# Designing an antibody Fv against a PB1 domain: a greasy strand edge fenced in by arginines

The target is a PB1 domain-containing protein from the fungal family Physalacriaceae, and its binding site poses a mixed chemical problem. Strand residues I24, F26 and F33 offer hydrophobic surface, and V29 adds more from a glycine-containing loop. Threaded among them are the positive charges of K30, R31, R95 and R97, while N69, Y78 and S94 offer polar groups. A binder has to cover the greasy parts without leaving the charges unanswered.

Target sequence: MSTDTDTTATSTSTTDAPKPKYIIAFKGVKRVFLQWPDVADYDALFITLNQHFPEIKPEYKDSYAIQTNDLDICGGIYVDIPRELWGNMGAQISRIRIMDKRESFFVVVLLGLKFYQILMNIEY

The starting design is an antibody Fv. Residues are numbered sequentially along each chain, not by an antibody scheme.

Starting design, VH then VL: VH: EVHLLESGGNLVQPGGSLRLSCAASGFTFSLYIMSWVRQAPGKGLEWVSGVGRNGDSKDYADAVKGRFTITRDNSKNTLYLQMNSLRAEDTAIYYCAKELGPSDDLYFDSWGQGTLVTVSS VL: DIQMTQSPSSLSASVGDRVTITCQASQDINKFLAWYQQKPGKAPELRIYDADKLQTGVPSRFSGSGSGTDFTFTISSLQPEDIATYYCQQAILLPLTFGPGTKVDIK

Nothing here was measured in a lab: the structures are computed, and each effect was called from how a structure prediction model scored the interface. Each trial was made on the best design so far.

## Trial 1: VL F32Q

This swap in CDR-L1 was predicted to leave binding about the same, so the starting design stayed the best design so far. VL F32 had lain against target R95. Q32 kept that contact and added a hydrogen bond to R95, as a polar side chain can. Elsewhere, VH P102 lost its backbone hydrogen bond to R97, and VH S103 and D104 lost contacts with Y78 and R97. Those losses may have offset the gain.

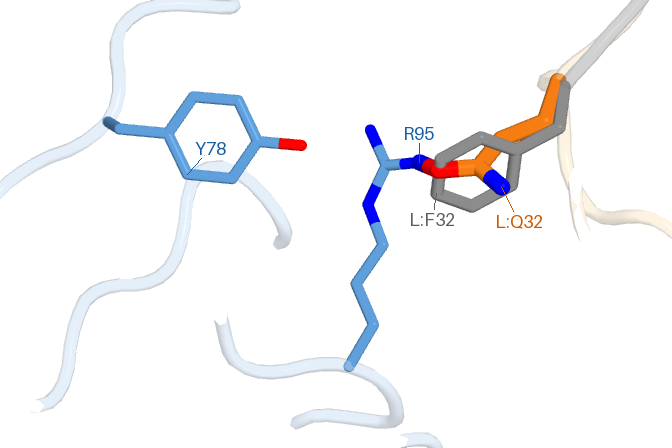
VL F32Q with the old side chain in gray, the new one in orange, and target residues Y78 and R95 in blue. Dashes in these pictures mark polar contacts in a single prediction; the text counts only contacts that most of the models share.

## Trial 2: VH D104S

The modelled interaction got weaker with this CDR-H3 swap, and it was not kept. VH D104 had touched target F26, G28 and R97, with its side chain hydrogen-bonded to the backbone of G28 and its own backbone bonded to R31. S104 could not be placed with confidence. Serine is smaller and uncharged, so in this setting it probably could not replace what the aspartate did.

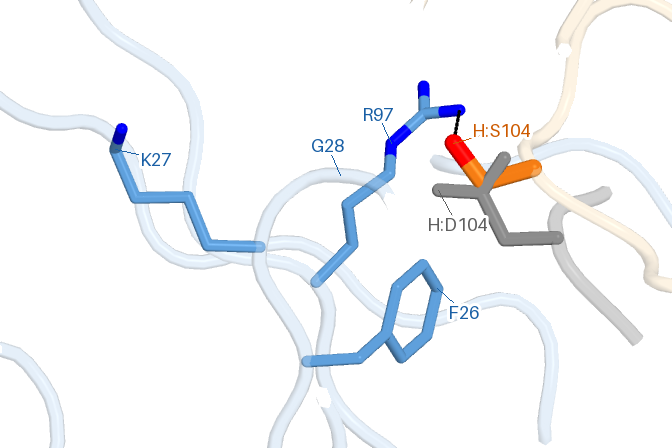
VH D104S beside target residues F26, K27, G28 and R97.

## Trial 3: VH S103Q

In silico, this swap performed on a par with the best design so far, which stayed unchanged. VH S103, also in CDR-H3, had rested on target Y78 and made a backbone hydrogen bond to R97. Q103 touched both residues but no longer showed that hydrogen bond. The longer side chain's extra contact with R97 may have made up for it.

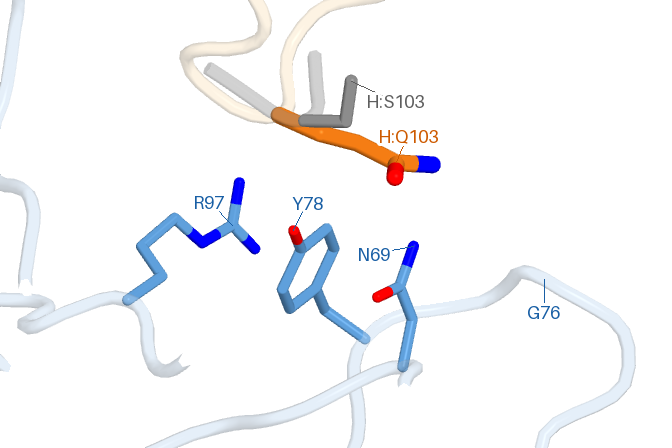
VH S103Q beside target residues N69, G76, Y78 and R97.

## Trial 4: VH D59V + VH D105A

Together these swaps brought a large predicted loss, and neither was carried forward. VH D59, in CDR-H2, had made only marginal contact with target V29, whereas VH D105, in CDR-H3, had hydrogen-bonded to Y78. Neither replacement settled into a reliable position. Alanine's side chain cannot hydrogen-bond, which may have mattered, but the pair was tested only together, so the blame cannot be divided.

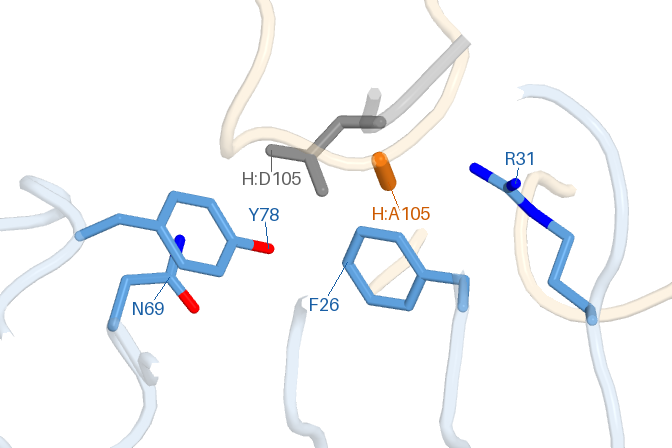
VH D105A, laid onto the earlier design's pose, beside target residues F26, R31, N69 and Y78.

## Trial 5: VH I33E + VL K31Y

This pair was predicted to impair binding, and the starting design remained in place. VH I33, in CDR-H1, had nestled against target G28 and V29. VL K31, in CDR-L1, had no lasting contact with the target. Both new side chains were placed without confidence. Putting a charged glutamate where isoleucine met V29 is a plausible cause, though this trial alone could not separate the two swaps.

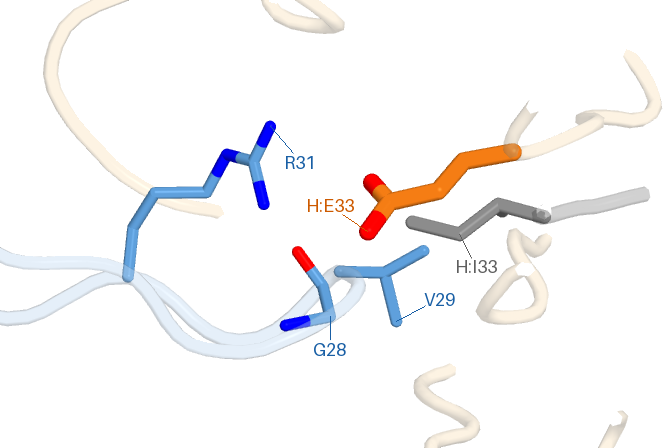
VH I33E beside target residues G28, V29 and R31.

## Trial 6: VH I33E

Alone, the glutamate still underperformed the best design so far in silico, and it was rejected. The starting contacts were the same: VH I33 against target G28 and V29, with no dependable placement for E33. This trial isolates the swap and shows that it was enough for a predicted loss. The likely reason is that a charged side chain suits the nonpolar V29 surface poorly.

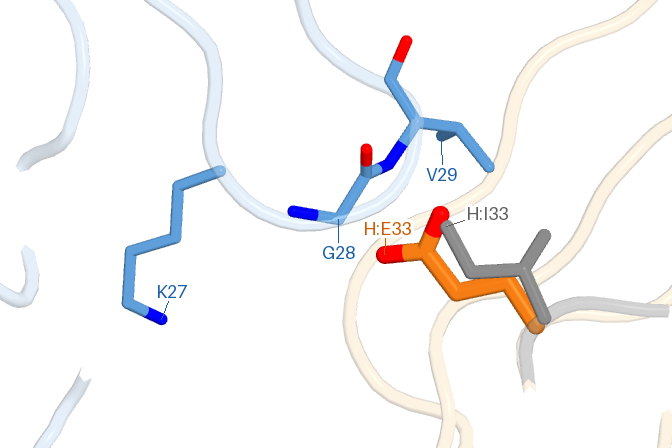
VH I33E, laid onto the earlier design's pose, beside target residues K27, G28 and V29.

## Trial 7: VL K31I

A predicted loss followed here too, so VL K31 was retained. The contacts do not explain it: the lysine had no steady partner on the target, and I31 was not modelled confidently enough to reveal a new clash or contact.

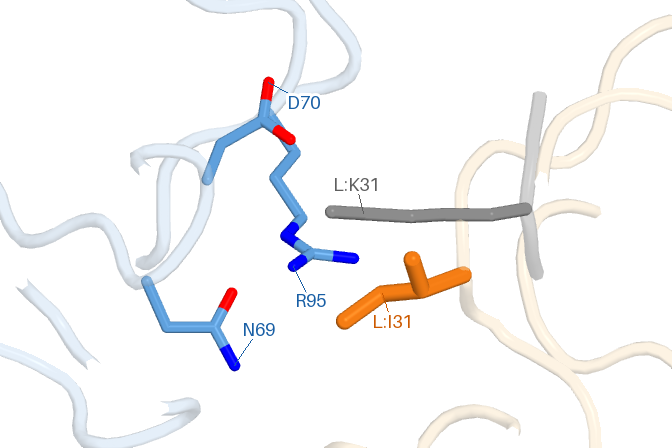
VL K31I beside target residues N69, D70 and R95.

## Trial 8: VH G50I + VH S103D

This pair was predicted to improve binding, and both swaps were carried forward in a new best design. In CDR-H2, VH G50 had scarcely reached target V29; I50 lay firmly against it. In CDR-H3, D103 kept the contact with Y78 and the backbone hydrogen bond to R97, and added a salt bridge to R97. VH L31 also gained contact with L110, while VH S57 lost its hydrogen bond to the backbone of V29. A nonpolar side chain facing valine and an acid facing arginine both make chemical sense, but no trial separated their contributions.

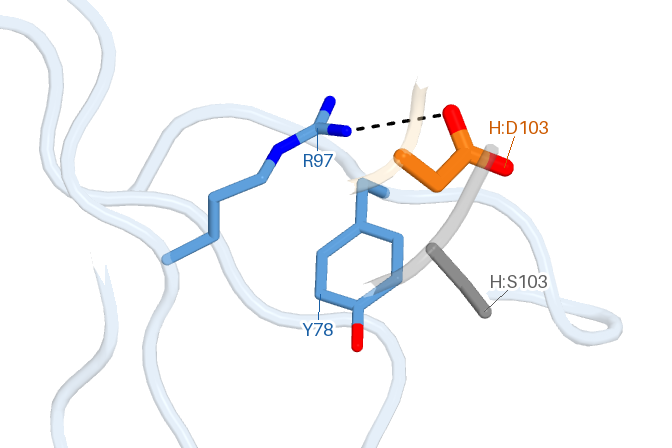
VH S103D beside target residues Y78 and R97.

## Trial 9: VH L31H

There was no clear predicted change from this CDR-H1 swap, and the design from trial 8 stood. VH L31 had touched target L110 and L111. H31, more polar, had only slight contact with F106 and V107. Since losing the leucine contacts cost little, they may contribute little to the prediction.

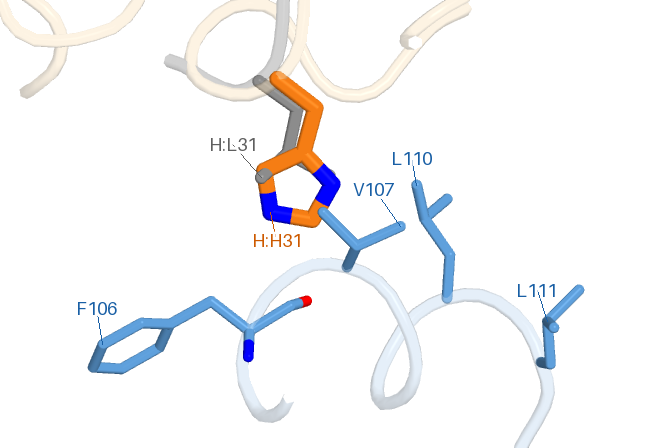
VH L31H beside target residues F106, V107, L110 and L111.

## Trial 10: VH D104Q

The modelled interaction came out about as strong as before, so D104 stayed. Q104 kept the backbone hydrogen bond to target R31 and met Y78, but gave up D104's contacts with F26 and G28. The whole pose shifted: VH D105 formed a salt bridge with R95, and VL K31 formed one with D70. These new charge pairs may have balanced the losses.

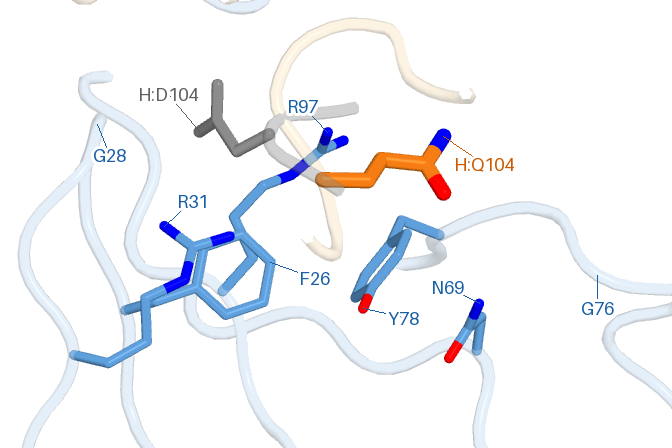
VH D104Q beside target residues F26, G28, R31, N69, G76, Y78 and R97.

## Trial 11: VH D104S

On this background the serine brought a large predicted gain, and it became part of the best design so far. S104 itself kept only the backbone hydrogen bond to target R31. The pose shifted again, and VH D105 gained a salt bridge with R95, a hydrogen bond to N69 and contact with Y78. A small, uncharged residue at 104 may have let its acidic neighbor engage more fully. The same swap had been predicted to do harm before I50 and D103 were present, so its value depends on context.

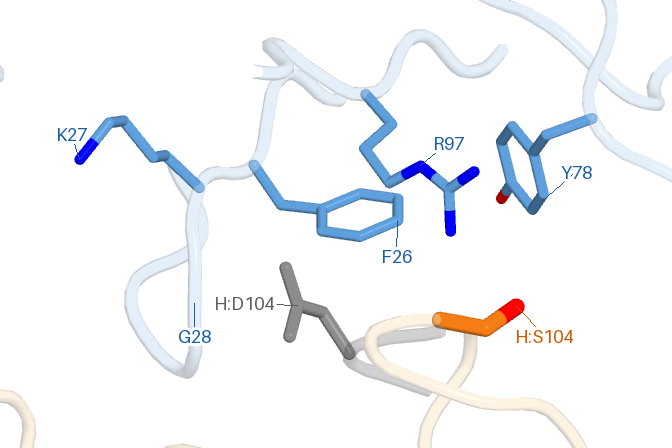
VH D104S beside target residues F26, K27, G28, Y78 and R97.

## Trial 12: VL N30Y

Predicted binding was essentially unchanged, and N30 was kept. This CDR-L1 asparagine had hydrogen-bonded to target S94; Y30 lay against S94 instead. The tyrosine's larger contact surface may have compensated for the lost hydrogen bond.

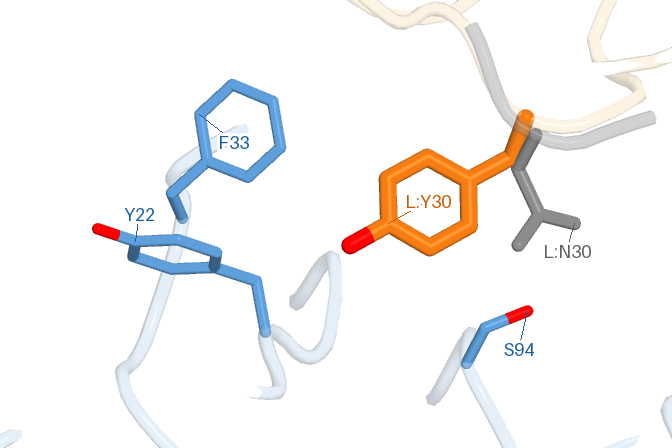
VL N30Y beside target residues Y22, F33 and S94.

## Trial 13: VH L106G

This swap produced a large predicted loss and was dropped. VH L106, in CDR-H3, had lain along target R31, which glycine, having no side chain, hardly met. Backbone hydrogen bonds from VH P102 and D103 to R97 disappeared, as did the one between VH D105 and N69. Losing the leucine may have unsettled the loop around it.

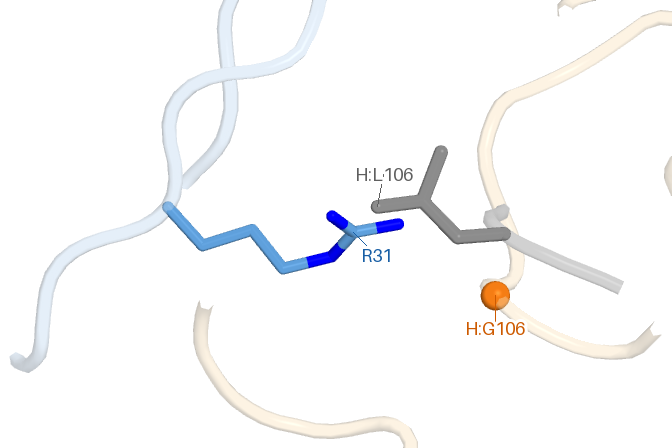
VH L106G beside target residue R31.

## Trial 14: VH S57W + VH S104Q

The pair fell far behind the best design so far in silico, so both serines stayed. VH S57, in CDR-H2, had hydrogen-bonded to the backbone of target V29, and VH S104 had used its backbone to bond to R31. Neither new side chain was placed reliably. Both are bulkier than serine, which may have disturbed the fit, but the trial cannot say which did more harm.

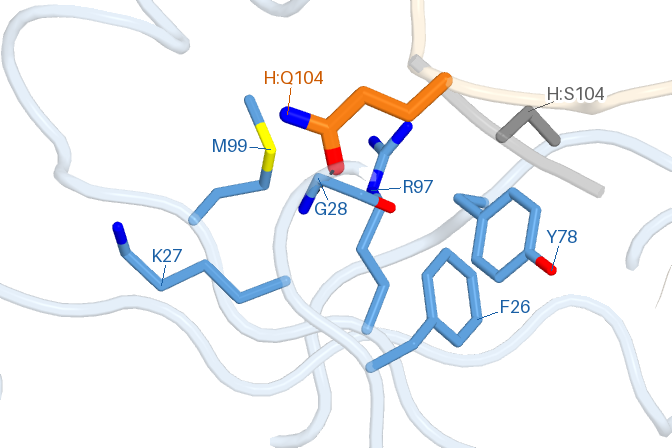
VH S104Q beside target residues F26, K27, G28, Y78, R97 and M99.

## Trial 15: VL F32Q

Here the glutamine outperformed the phenylalanine in silico, and it was carried forward. Both side chains lay against target R95, so the listed contacts do not explain the gain. A polar side chain may suit a charged neighbor better, but the same swap had made no clear difference on the starting design.

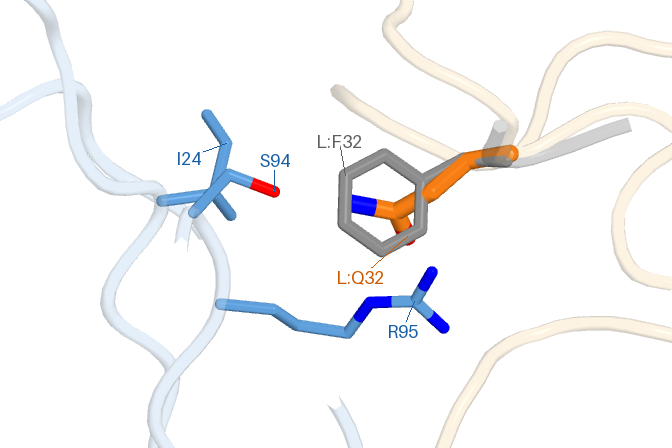
VL F32Q beside target residues I24, S94 and R95.

## The overall best design

The design from trial 15 was the overall best, with a large predicted gain over the start. It carries VH G50I, S103D and D104S, plus VL F32Q.

Final design, VH then VL: VH: EVHLLESGGNLVQPGGSLRLSCAASGFTFSLYIMSWVRQAPGKGLEWVSIVGRNGDSKDYADAVKGRFTITRDNSKNTLYLQMNSLRAEDTAIYYCAKELGPDSDLYFDSWGQGTLVTVSS VL: DIQMTQSPSSLSASVGDRVTITCQASQDINKQLAWYQQKPGKAPELRIYDADKLQTGVPSRFSGSGSGTDFTFTISSLQPEDIATYYCQQAILLPLTFGPGTKVDIK

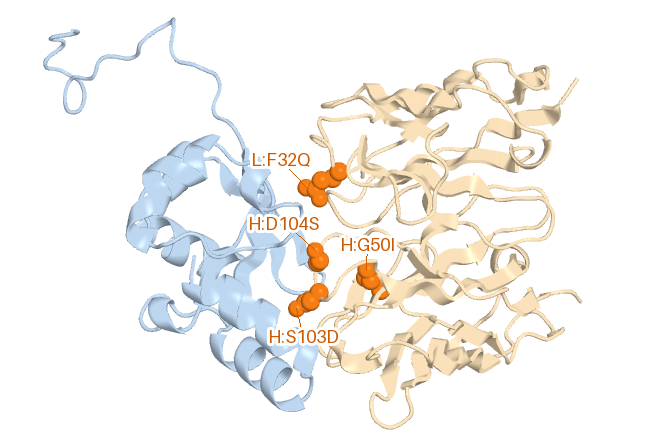
The whole final complex, with the target in pale blue, the binder in pale orange and the changed side chains as orange spheres.

## What this target wants from a binder

The predictions favor acids facing the arginines. In the final model, VH D105 pairs with target R95 and also bonds to N69 and Y78, while VL D50, never varied, pairs with R95 too. VH D103 arrived in a winning pair, so its own share is unknown; in the final model it meets R97 through its backbone.

Around V29 they favor nonpolar side chains. VH I33 should not become glutamate, and VH I50 looks suitable, though it was never tested alone. VL I92, L93 and L94 cover I24, F33 and V29, but were not varied.

VH L106 needs a real side chain against R31, so glycine is best avoided. VH 104 favors a small serine once I50 and D103 are present, but not on the starting design. VL 32 accepts glutamine beside R95, with a benefit that also depends on background. VH L31 and VL N30 look tolerant of the single swaps tried, whereas VL K31 is better not made isoleucine, for reasons the contacts leave open.